An antibody Fv against a thermonuclease family protein

The surface covered by this antibody was made of two loops of the target and the helical residues beside them. The target was a thermonuclease family protein from Roseobacteraceae, possibly a single domain of it. Everything said here about structures and binding came from computational prediction, and nothing was measured.

The target sequence: MVDGDTLWLGRIKVRLNGIDAPERGQPRFAAATRALRDVTRGQVVTRRLNGEKSYDRYIGSCFVGSVDVAAFVIASGNALDCARYSGGRYRSLETQEARRYITQAPYC

The starting Fv: VH: QVQLQQSDAELVKPGASVKISCKASGYTFTKYFMHWAKQKPEQGLEWIGYINPGNGKTKYNEKFKGKATLTADKSSSTAYMQLNSLTSEDSAVYFCKRNGSDHWGQGTTLTVSS VL: DIQMTQSPASLSVSVGETVTITCRASENIGYDLAWYQQKQGKSPQLLVYAADSLLDGVPSRFSGSGSGTQYSLKINSLQSEDFGSYYCQHEYSYPLTFGGGTRLEIK

Predicted starting complex, target first:
Amino acid sequence: MVDGDTLWLGRIKVRLNGIDAPERGQPRFAAATRALRDVTRGQVVTRRLNGEKSYDRYIGSCFVGSVDVAAFVIASGNALDCARYSGGRYRSLETQEARRYITQAPYC
Amino acid sequence: QVQLQQSDAELVKPGASVKISCKASGYTFTKYFMHWAKQKPEQGLEWIGYINPGNGKTKYNEKFKGKATLTADKSSSTAYMQLNSLTSEDSAVYFCKRNGSDHWGQGTTLTVSS
Amino acid sequence: DIQMTQSPASLSVSVGETVTITCRASENIGYDLAWYQQKQGKSPQLLVYAADSLLDGVPSRFSGSGSGTQYSLKINSLQSEDFGSYYCQHEYSYPLTFGGGTRLEIK
Repeated sequence: MVDGDTLWLGRIKVRLNGIDAPERGQPRFAAATRALRDVTRGQVVTRRLNGEKSYDRYIGSCFVGSVDVAAFVIASGNALDCARYSGGRYRSLETQEARRYITQAPYC
Repeated sequence: QVQLQQSDAELVKPGASVKISCKASGYTFTKYFMHWAKQKPEQGLEWIGYINPGNGKTKYNEKFKGKATLTADKSSSTAYMQLNSLTSEDSAVYFCKRNGSDHWGQGTTLTVSS
Repeated sequence: DIQMTQSPASLSVSVGETVTITCRASENIGYDLAWYQQKQGKSPQLLVYAADSLLDGVPSRFSGSGSGTQYSLKINSLQSEDFGSYYCQHEYSYPLTFGGGTRLEIK
């Protein structure tokens, strides 16, 4: 695992589109990272890349069965919707705890 | 690649103000918070606060409200910390640190001497 | 505010020894703890994040452990370049706070 919105799938890194998880050095980073690990650990993870690449990362969505992994992390209280890139797709899944402790990244 | 270059050491008198700079390079300045920390000899580290350089919003440790003022200049990719009403208790090394990675400025030593 | 109590305050040890530094949080911070190394005259450098995750490039003789309120940094087979100061820091909520530090001196 890399953090709460980026994961290794085999030899590639995938940045989950439209989610804002805490970065290293911010409150709740460890919790967000563990939430992503827990939902994907021991599971078959399906990826849908959008064709974008940020230097060493592919951008897209990941699924465990029908579960959108980004939606799960947000709904568990461990990340925020990043409306600039999601169009608001995950906003209704945000929890009060996440809004209290997580400061949204400047690029969102 | 990422570098944070801080301004030179300062020797100042009590009651004065000082403005410490932190010039960023090697990344998009407005995409990451800039944090500031204070380190007194033998006393360890204290978190001062952060600034969002994209919109100027700040968050301070309550201990430093009224003492420190954080600003940022997008055009020069430089964050600033002003310290007011200096006393000998403000003598310390001050660091800037970028969010999201382990990049620190080299530190700026402030000596407040009567 | 969450208080971080770090011990010991200092140690004198020989190259090749195993060292353990501990940090206690005044309230449950889960896994939101980092360890930093600081050489004299230098800025802090991250060693361990998320309590037990080693930053890429940090030697494997370093390891972190713990959760809740109790945390440890372990250095196996100490090397001469490991002397300096070590700090824990919680990242559970603002304000971020640091432990008082541990000065590690080579005997």

Binder residues carry HC or LC, for heavy or light chain, and are numbered sequentially along each chain; residues without that label belong to the target. Each trial was compared with the parent sequence, meaning the best design up to that point.

With tryptophan in place of LC Tyr31 and alanine in place of LC Leu96, binding was predicted to be reduced. The tyrosine, in CDR-L1, had rested against Arg34, and the leucine, in CDR-L3, against Pro27. The variant could not be placed reliably on the target, and neither mutation could be blamed individually.

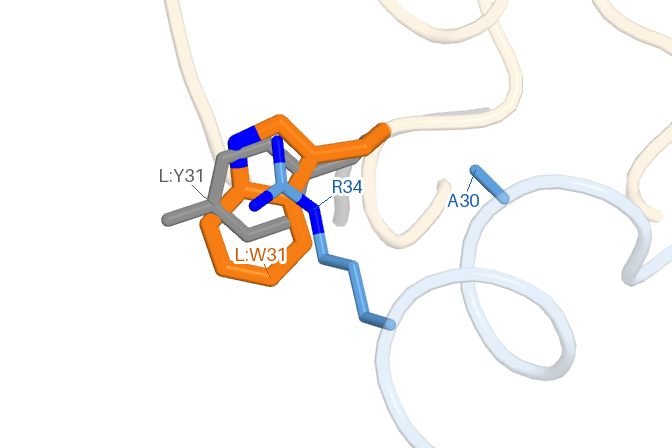
Tryptophan in place of LC Tyr31 near Ala30 and Arg34, overlaid on the parent's pose, with the old side chain gray, the new one orange and target residues blue. These views use one predicted model apiece and draw its polar contacts as dashes; the text counts only contacts that most of the models share.

Next came aspartate in place of LC Glu91, and this variant was predicted to bind more weakly than the parent sequence. The CDR-L3 glutamate had lain against Gly25, its backbone hydrogen-bonded to that of Arg28. Aspartate gave no dependable pose; perhaps it kept the charge while covering Gly25 less well.

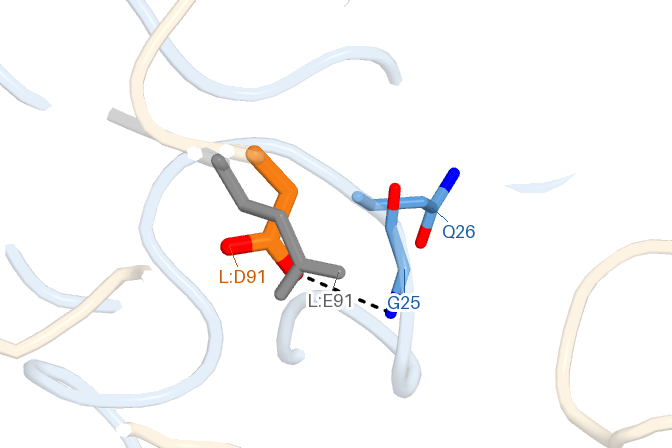
Aspartate in place of LC Glu91, with Gly25 and Gln26.

With glutamate in place of LC Asp32, the binder was expected to bind more tightly. The CDR-L1 aspartate had hydrogen-bonded to the backbone of Ala30. Glutamate reached the backbone of Phe29, Ala30 and Ala31 and packed against Arg28 and Ala30. A helix begins here, and the extra methylene probably brought the carboxylate within reach of its exposed amide groups. The mutation was carried forward.

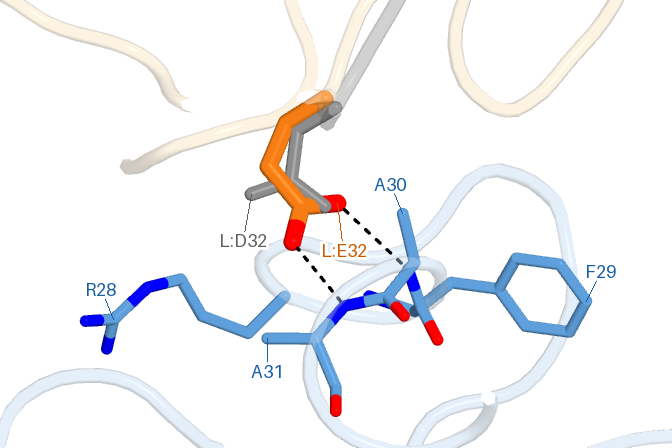
Glutamate in place of LC Asp32, with Arg28, Phe29, Ala30 and Ala31.

In the variant with methionine in place of LC Glu32, the modelled association was far weaker than in the parent sequence. No credible pose emerged. Methionine has similar reach but no carboxylate, which suggested that length alone could not satisfy the start of the helix.

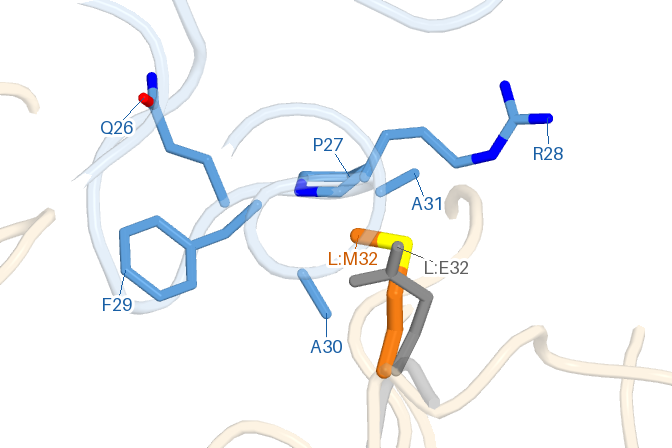
Methionine in place of LC Glu32, overlaid on the parent's pose, with target residues Gln26 through Ala31.

The variant with tyrosine in place of LC Leu55, set against the parent sequence, was predicted to be an equivalent binder. The CDR-L2 leucine had only grazed Arg24, whereas the ring packed against it. That added contact brought no evident benefit, and leucine stayed.

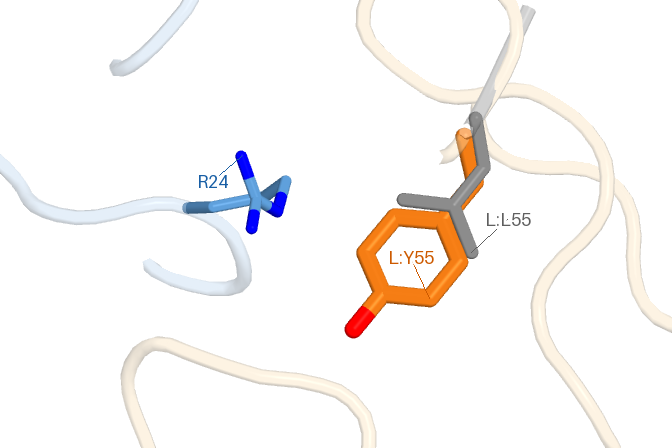
Tyrosine in place of LC Leu55, with Arg24.

With leucine in place of LC Tyr31, predicted binding was reduced. Both side chains lay against Arg34, so the contact itself survived. A tyrosine ring may simply suit the flat, charged end of arginine better than a branched aliphatic group does.

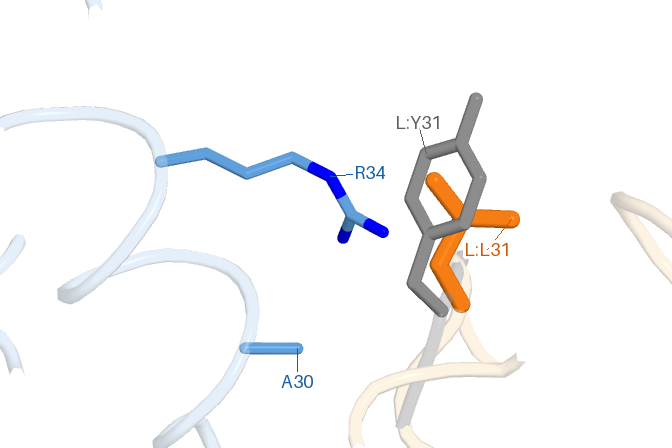
Leucine in place of LC Tyr31, with Ala30 and Arg34.

Then came threonine in place of HC Asn99, and the variant was computed to bind more tightly than the parent sequence. This CDR-H3 position packed against Gln26 before and after, and HC Phe33 now met Gln26 too. The compact, branched threonine may have let the loops settle closer together. It joined the parent sequence.

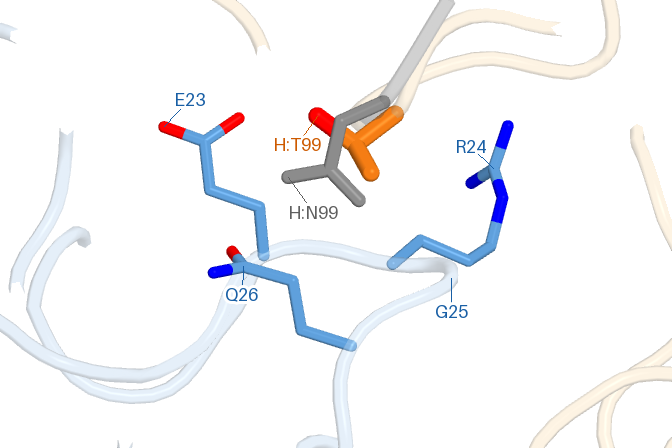
Threonine in place of HC Asn99, with Glu23, Arg24, Gly25 and Gln26.

With histidine in place of HC Tyr32 and phenylalanine in place of LC Glu91, the binder was expected to bind more tightly. The CDR-H1 tyrosine had only brushed Glu23 and Pro106, while histidine hydrogen-bonded to Glu23. Phenylalanine preserved the packing on Gly25 and the backbone bond to Arg28, without bringing a charge. Nearby, HC His35 gained a hydrogen bond to Gln26, and HC Thr99 bonded to Glu23 and packed on Gly25. This trial could not divide the credit, and both mutations were kept.

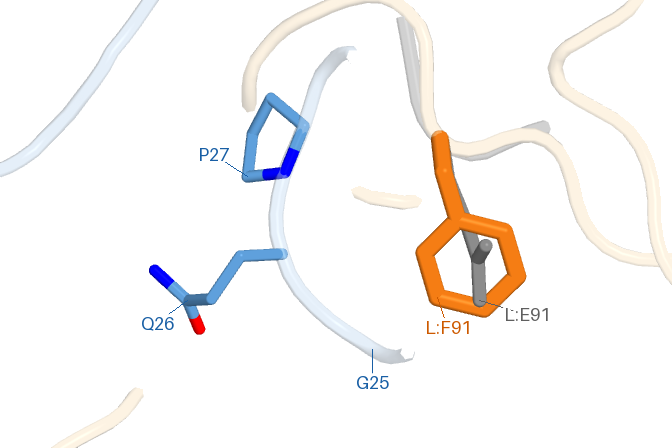
Phenylalanine in place of LC Glu91, with Gly25, Gln26 and Pro27.

In the variant with leucine in place of LC Tyr49, the predicted interaction was weaker than in the parent sequence. Leucine at this framework position still touched Arg24 and Phe29, but LC Leu46 lost its contact with Arg24. New hydrogen bonds from LC Tyr92 to Arg28 did not compensate. The broad ring probably fitted the arginine and phenylalanine better.

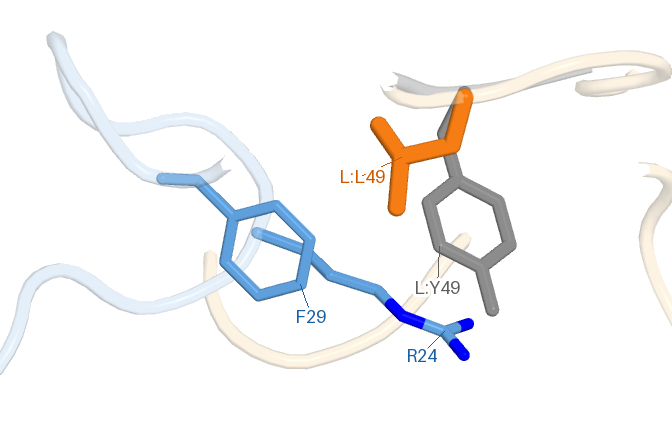
Leucine in place of LC Tyr49, with Arg24 and Phe29.

The variant with isoleucine in place of LC Tyr94 was modelled as a binder equivalent to the parent sequence. The CDR-L3 tyrosine had hydrogen-bonded to Gln26 and covered Pro27; isoleucine gave up the bond and hardly reached the proline. Meanwhile HC Tyr50 engaged Gln26 and Thr103, and HC His35 bonded to the Gly25 backbone, perhaps offsetting the loss. Tyrosine was retained.

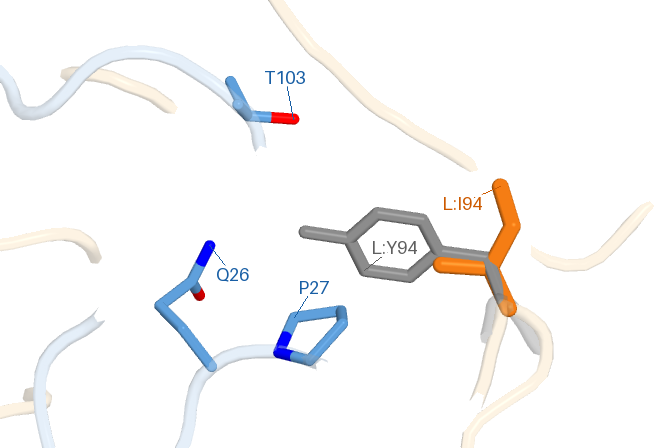
Isoleucine in place of LC Tyr94, with Gln26, Pro27 and Thr103.

With aspartate in place of HC Asn52, binding was predicted to be reduced. Both residues sat against Pro106 from CDR-H2, so the contacts did not explain the difference. One possibility was the cost of holding a charge against a nonpolar ring.

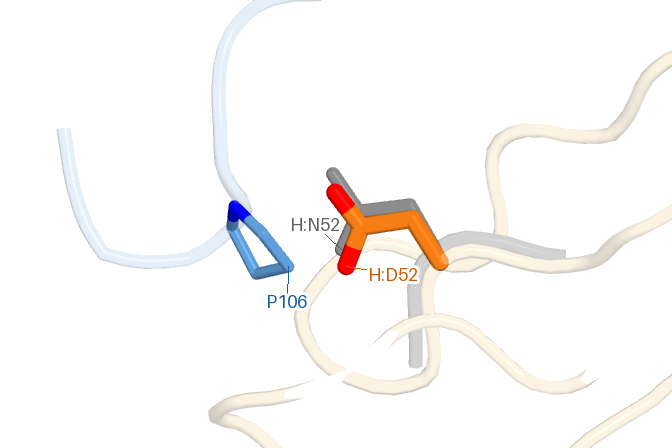
Aspartate in place of HC Asn52, with Pro106.

Aspartate in place of HC Asn52 was then combined with glutamate in place of LC Phe91, and the variant was predicted to bind far more weakly than the parent sequence. Both positions kept their contacts, and LC Leu96 gained one with Pro27. However, HC Phe33 left Ala105, HC Thr99 left Gly25, and HC His35 lost its bond to Gln26. The drop exceeded that with aspartate alone, suggesting that phenylalanine at LC 91 helped organize the neighboring contacts.

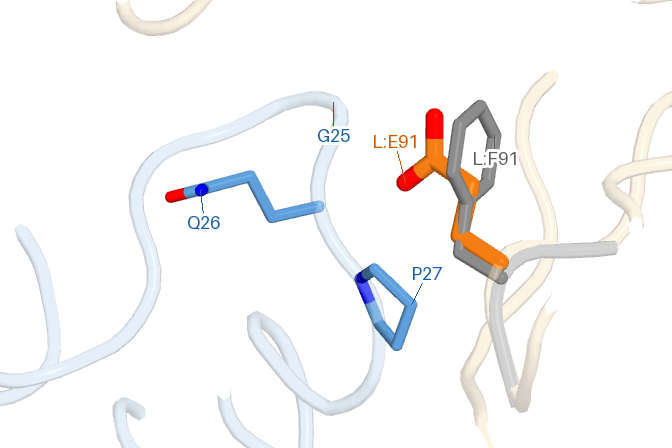
Glutamate in place of LC Phe91, with Gly25, Gln26 and Pro27.

With glycine in place of HC Asn52, the binder was expected to bind about as tightly as before. Glycine scarcely touched Pro106, but HC Asn55 now packed there, while HC Tyr50 and LC Tyr94 engaged Thr103. The position thus seemed to tolerate losing its side chain better than gaining a negative charge. Asparagine remained.

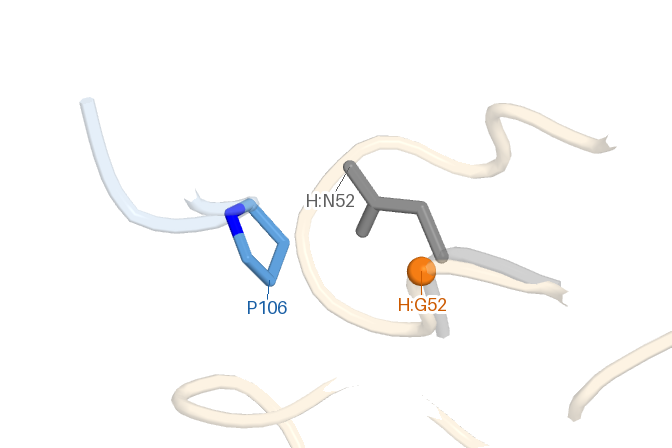
Glycine in place of HC Asn52, with Pro106.

In the variant with arginine in place of HC Phe33, the computed association was far weaker than in the parent sequence. The CDR-H1 ring had spanned Gln26, Thr103, Ala105 and Pro106, bridging both target loops. Arginine kept touching Gln26 and hydrogen-bonded to Thr103, but abandoned Ala105 and Pro106, and both HC His35 and LC Tyr94 lost their bonds to Gln26. The new polar contacts were apparently a poor exchange for that nonpolar packing.

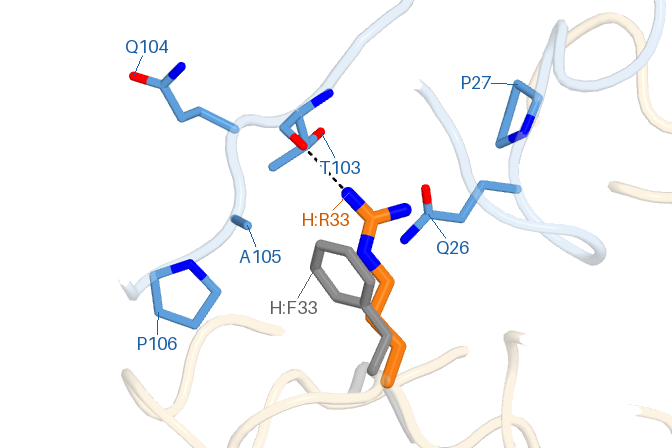
Arginine in place of HC Phe33, with Gln26, Pro27 and Thr103 through Pro106.

The variant with threonine in place of LC Ser93, set against the parent sequence, was predicted to be an equivalent binder. Either small hydroxyl residue in CDR-L3 rested on Tyr101. LC Phe91 picked up contact with Gln26 and LC Tyr94 a hydrogen bond to Thr103, without clear gain, so serine stayed.

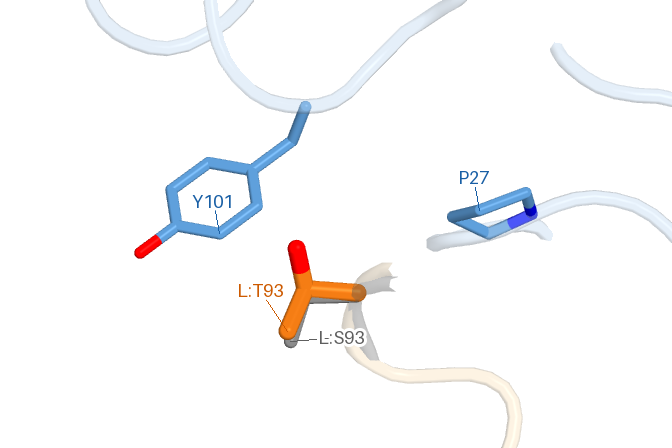
Threonine in place of LC Ser93, with Pro27 and Tyr101.

With arginine in place of HC Thr99, predicted binding was greatly reduced. Threonine had hydrogen-bonded to Glu23 and nestled against Glu23, Gly25 and Gln26. Arginine formed a salt bridge with Glu23 but lost Gly25, while HC His32 lost its bond to Glu23 and HC Phe33 left Gln26 and Ala105. Despite added hydrogen bonds to Arg24 and Arg28 elsewhere, the long side chain probably crowded a snug site.

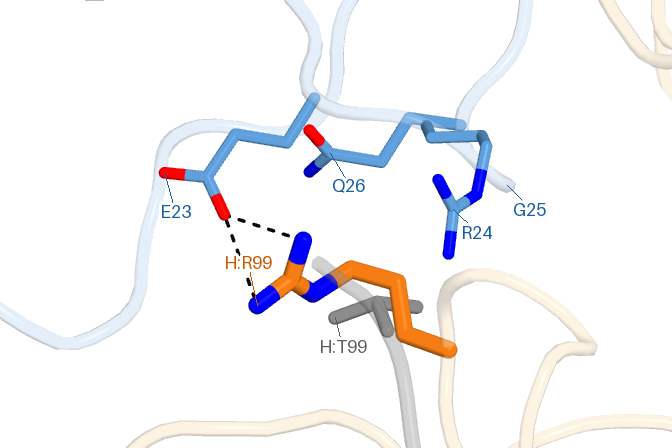
Arginine in place of HC Thr99, with Glu23, Arg24, Gly25 and Gln26.

Then came arginine in place of HC Ser101 with asparagine in place of LC Glu32, and the variant was predicted to bind far more weakly than the parent sequence. The CDR-H3 serine had lightly touched Arg24, and the glutamate had held the start of the helix. No trustworthy pose was found. Repulsion from Arg24 and loss of the carboxylate were both plausible causes, and could not be separated.

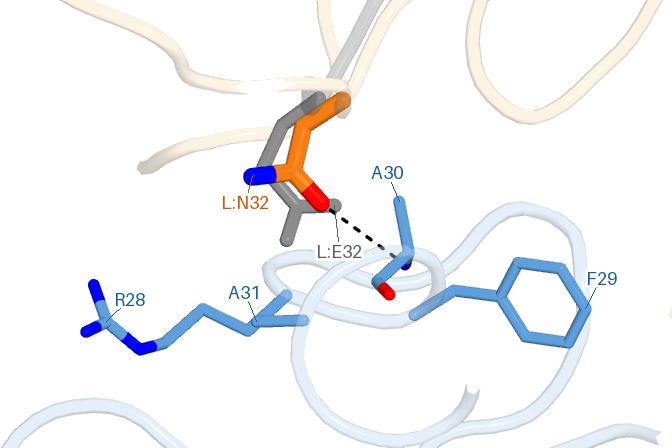
Asparagine in place of LC Glu32, with Arg28, Phe29, Ala30 and Ala31.

The best design overall carried glutamate in place of LC Asp32, threonine in place of HC Asn99, histidine in place of HC Tyr32 and phenylalanine in place of LC Glu91. It was predicted to bind far better than the starting Fv, with a confidently modelled interface.

Its sequence: VH: QVQLQQSDAELVKPGASVKISCKASGYTFTKHFMHWAKQKPEQGLEWIGYINPGNGKTKYNEKFKGKATLTADKSSSTAYMQLNSLTSEDSAVYFCKRTGSDHWGQGTTLTVSS VL: DIQMTQSPASLSVSVGETVTITCRASENIGYELAWYQQKQGKSPQLLVYAADSLLDGVPSRFSGSGSGTQYSLKINSLQSEDFGSYYCQHFYSYPLTFGGGTRLEIK

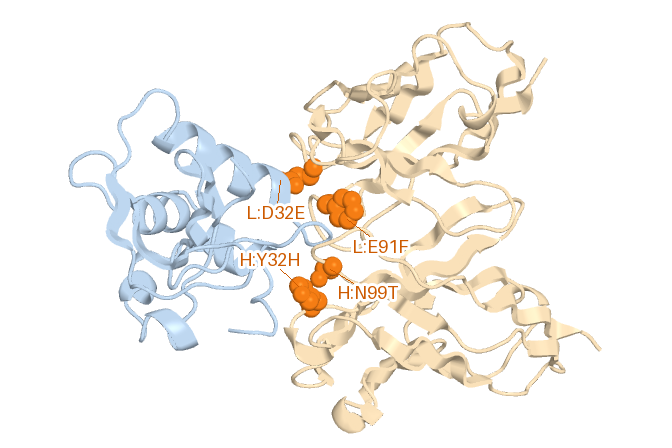
The whole final complex, with the target pale blue, the binder pale orange and side chains that differ from the start as orange spheres.

So what did this target want? The predictions favored a carboxylate with glutamate's reach at LC 32, facing the helix backbone from Phe29 to Ala31. Along Glu23 to Gln26 they favored compact threonine at HC 99, together with the pairing of histidine at HC 32 and phenylalanine at LC 91. They favored aromatic rings at HC 33, across Gln26 and the Thr103 to Pro106 stretch, at LC 49 against Arg24 and Phe29, and at LC 31 against Arg34. LC 55, LC 93 and LC 94 tolerated the substitutions tried, as did HC 52 with glycine.

The predictions disfavored acidic residues at LC 91, aspartate at HC 52, methionine at LC 32, leucine in place of the tyrosines at LC 31 and LC 49, and arginine at HC 33 or HC 99, where even a new hydrogen bond or salt bridge did not appear to repay the lost packing.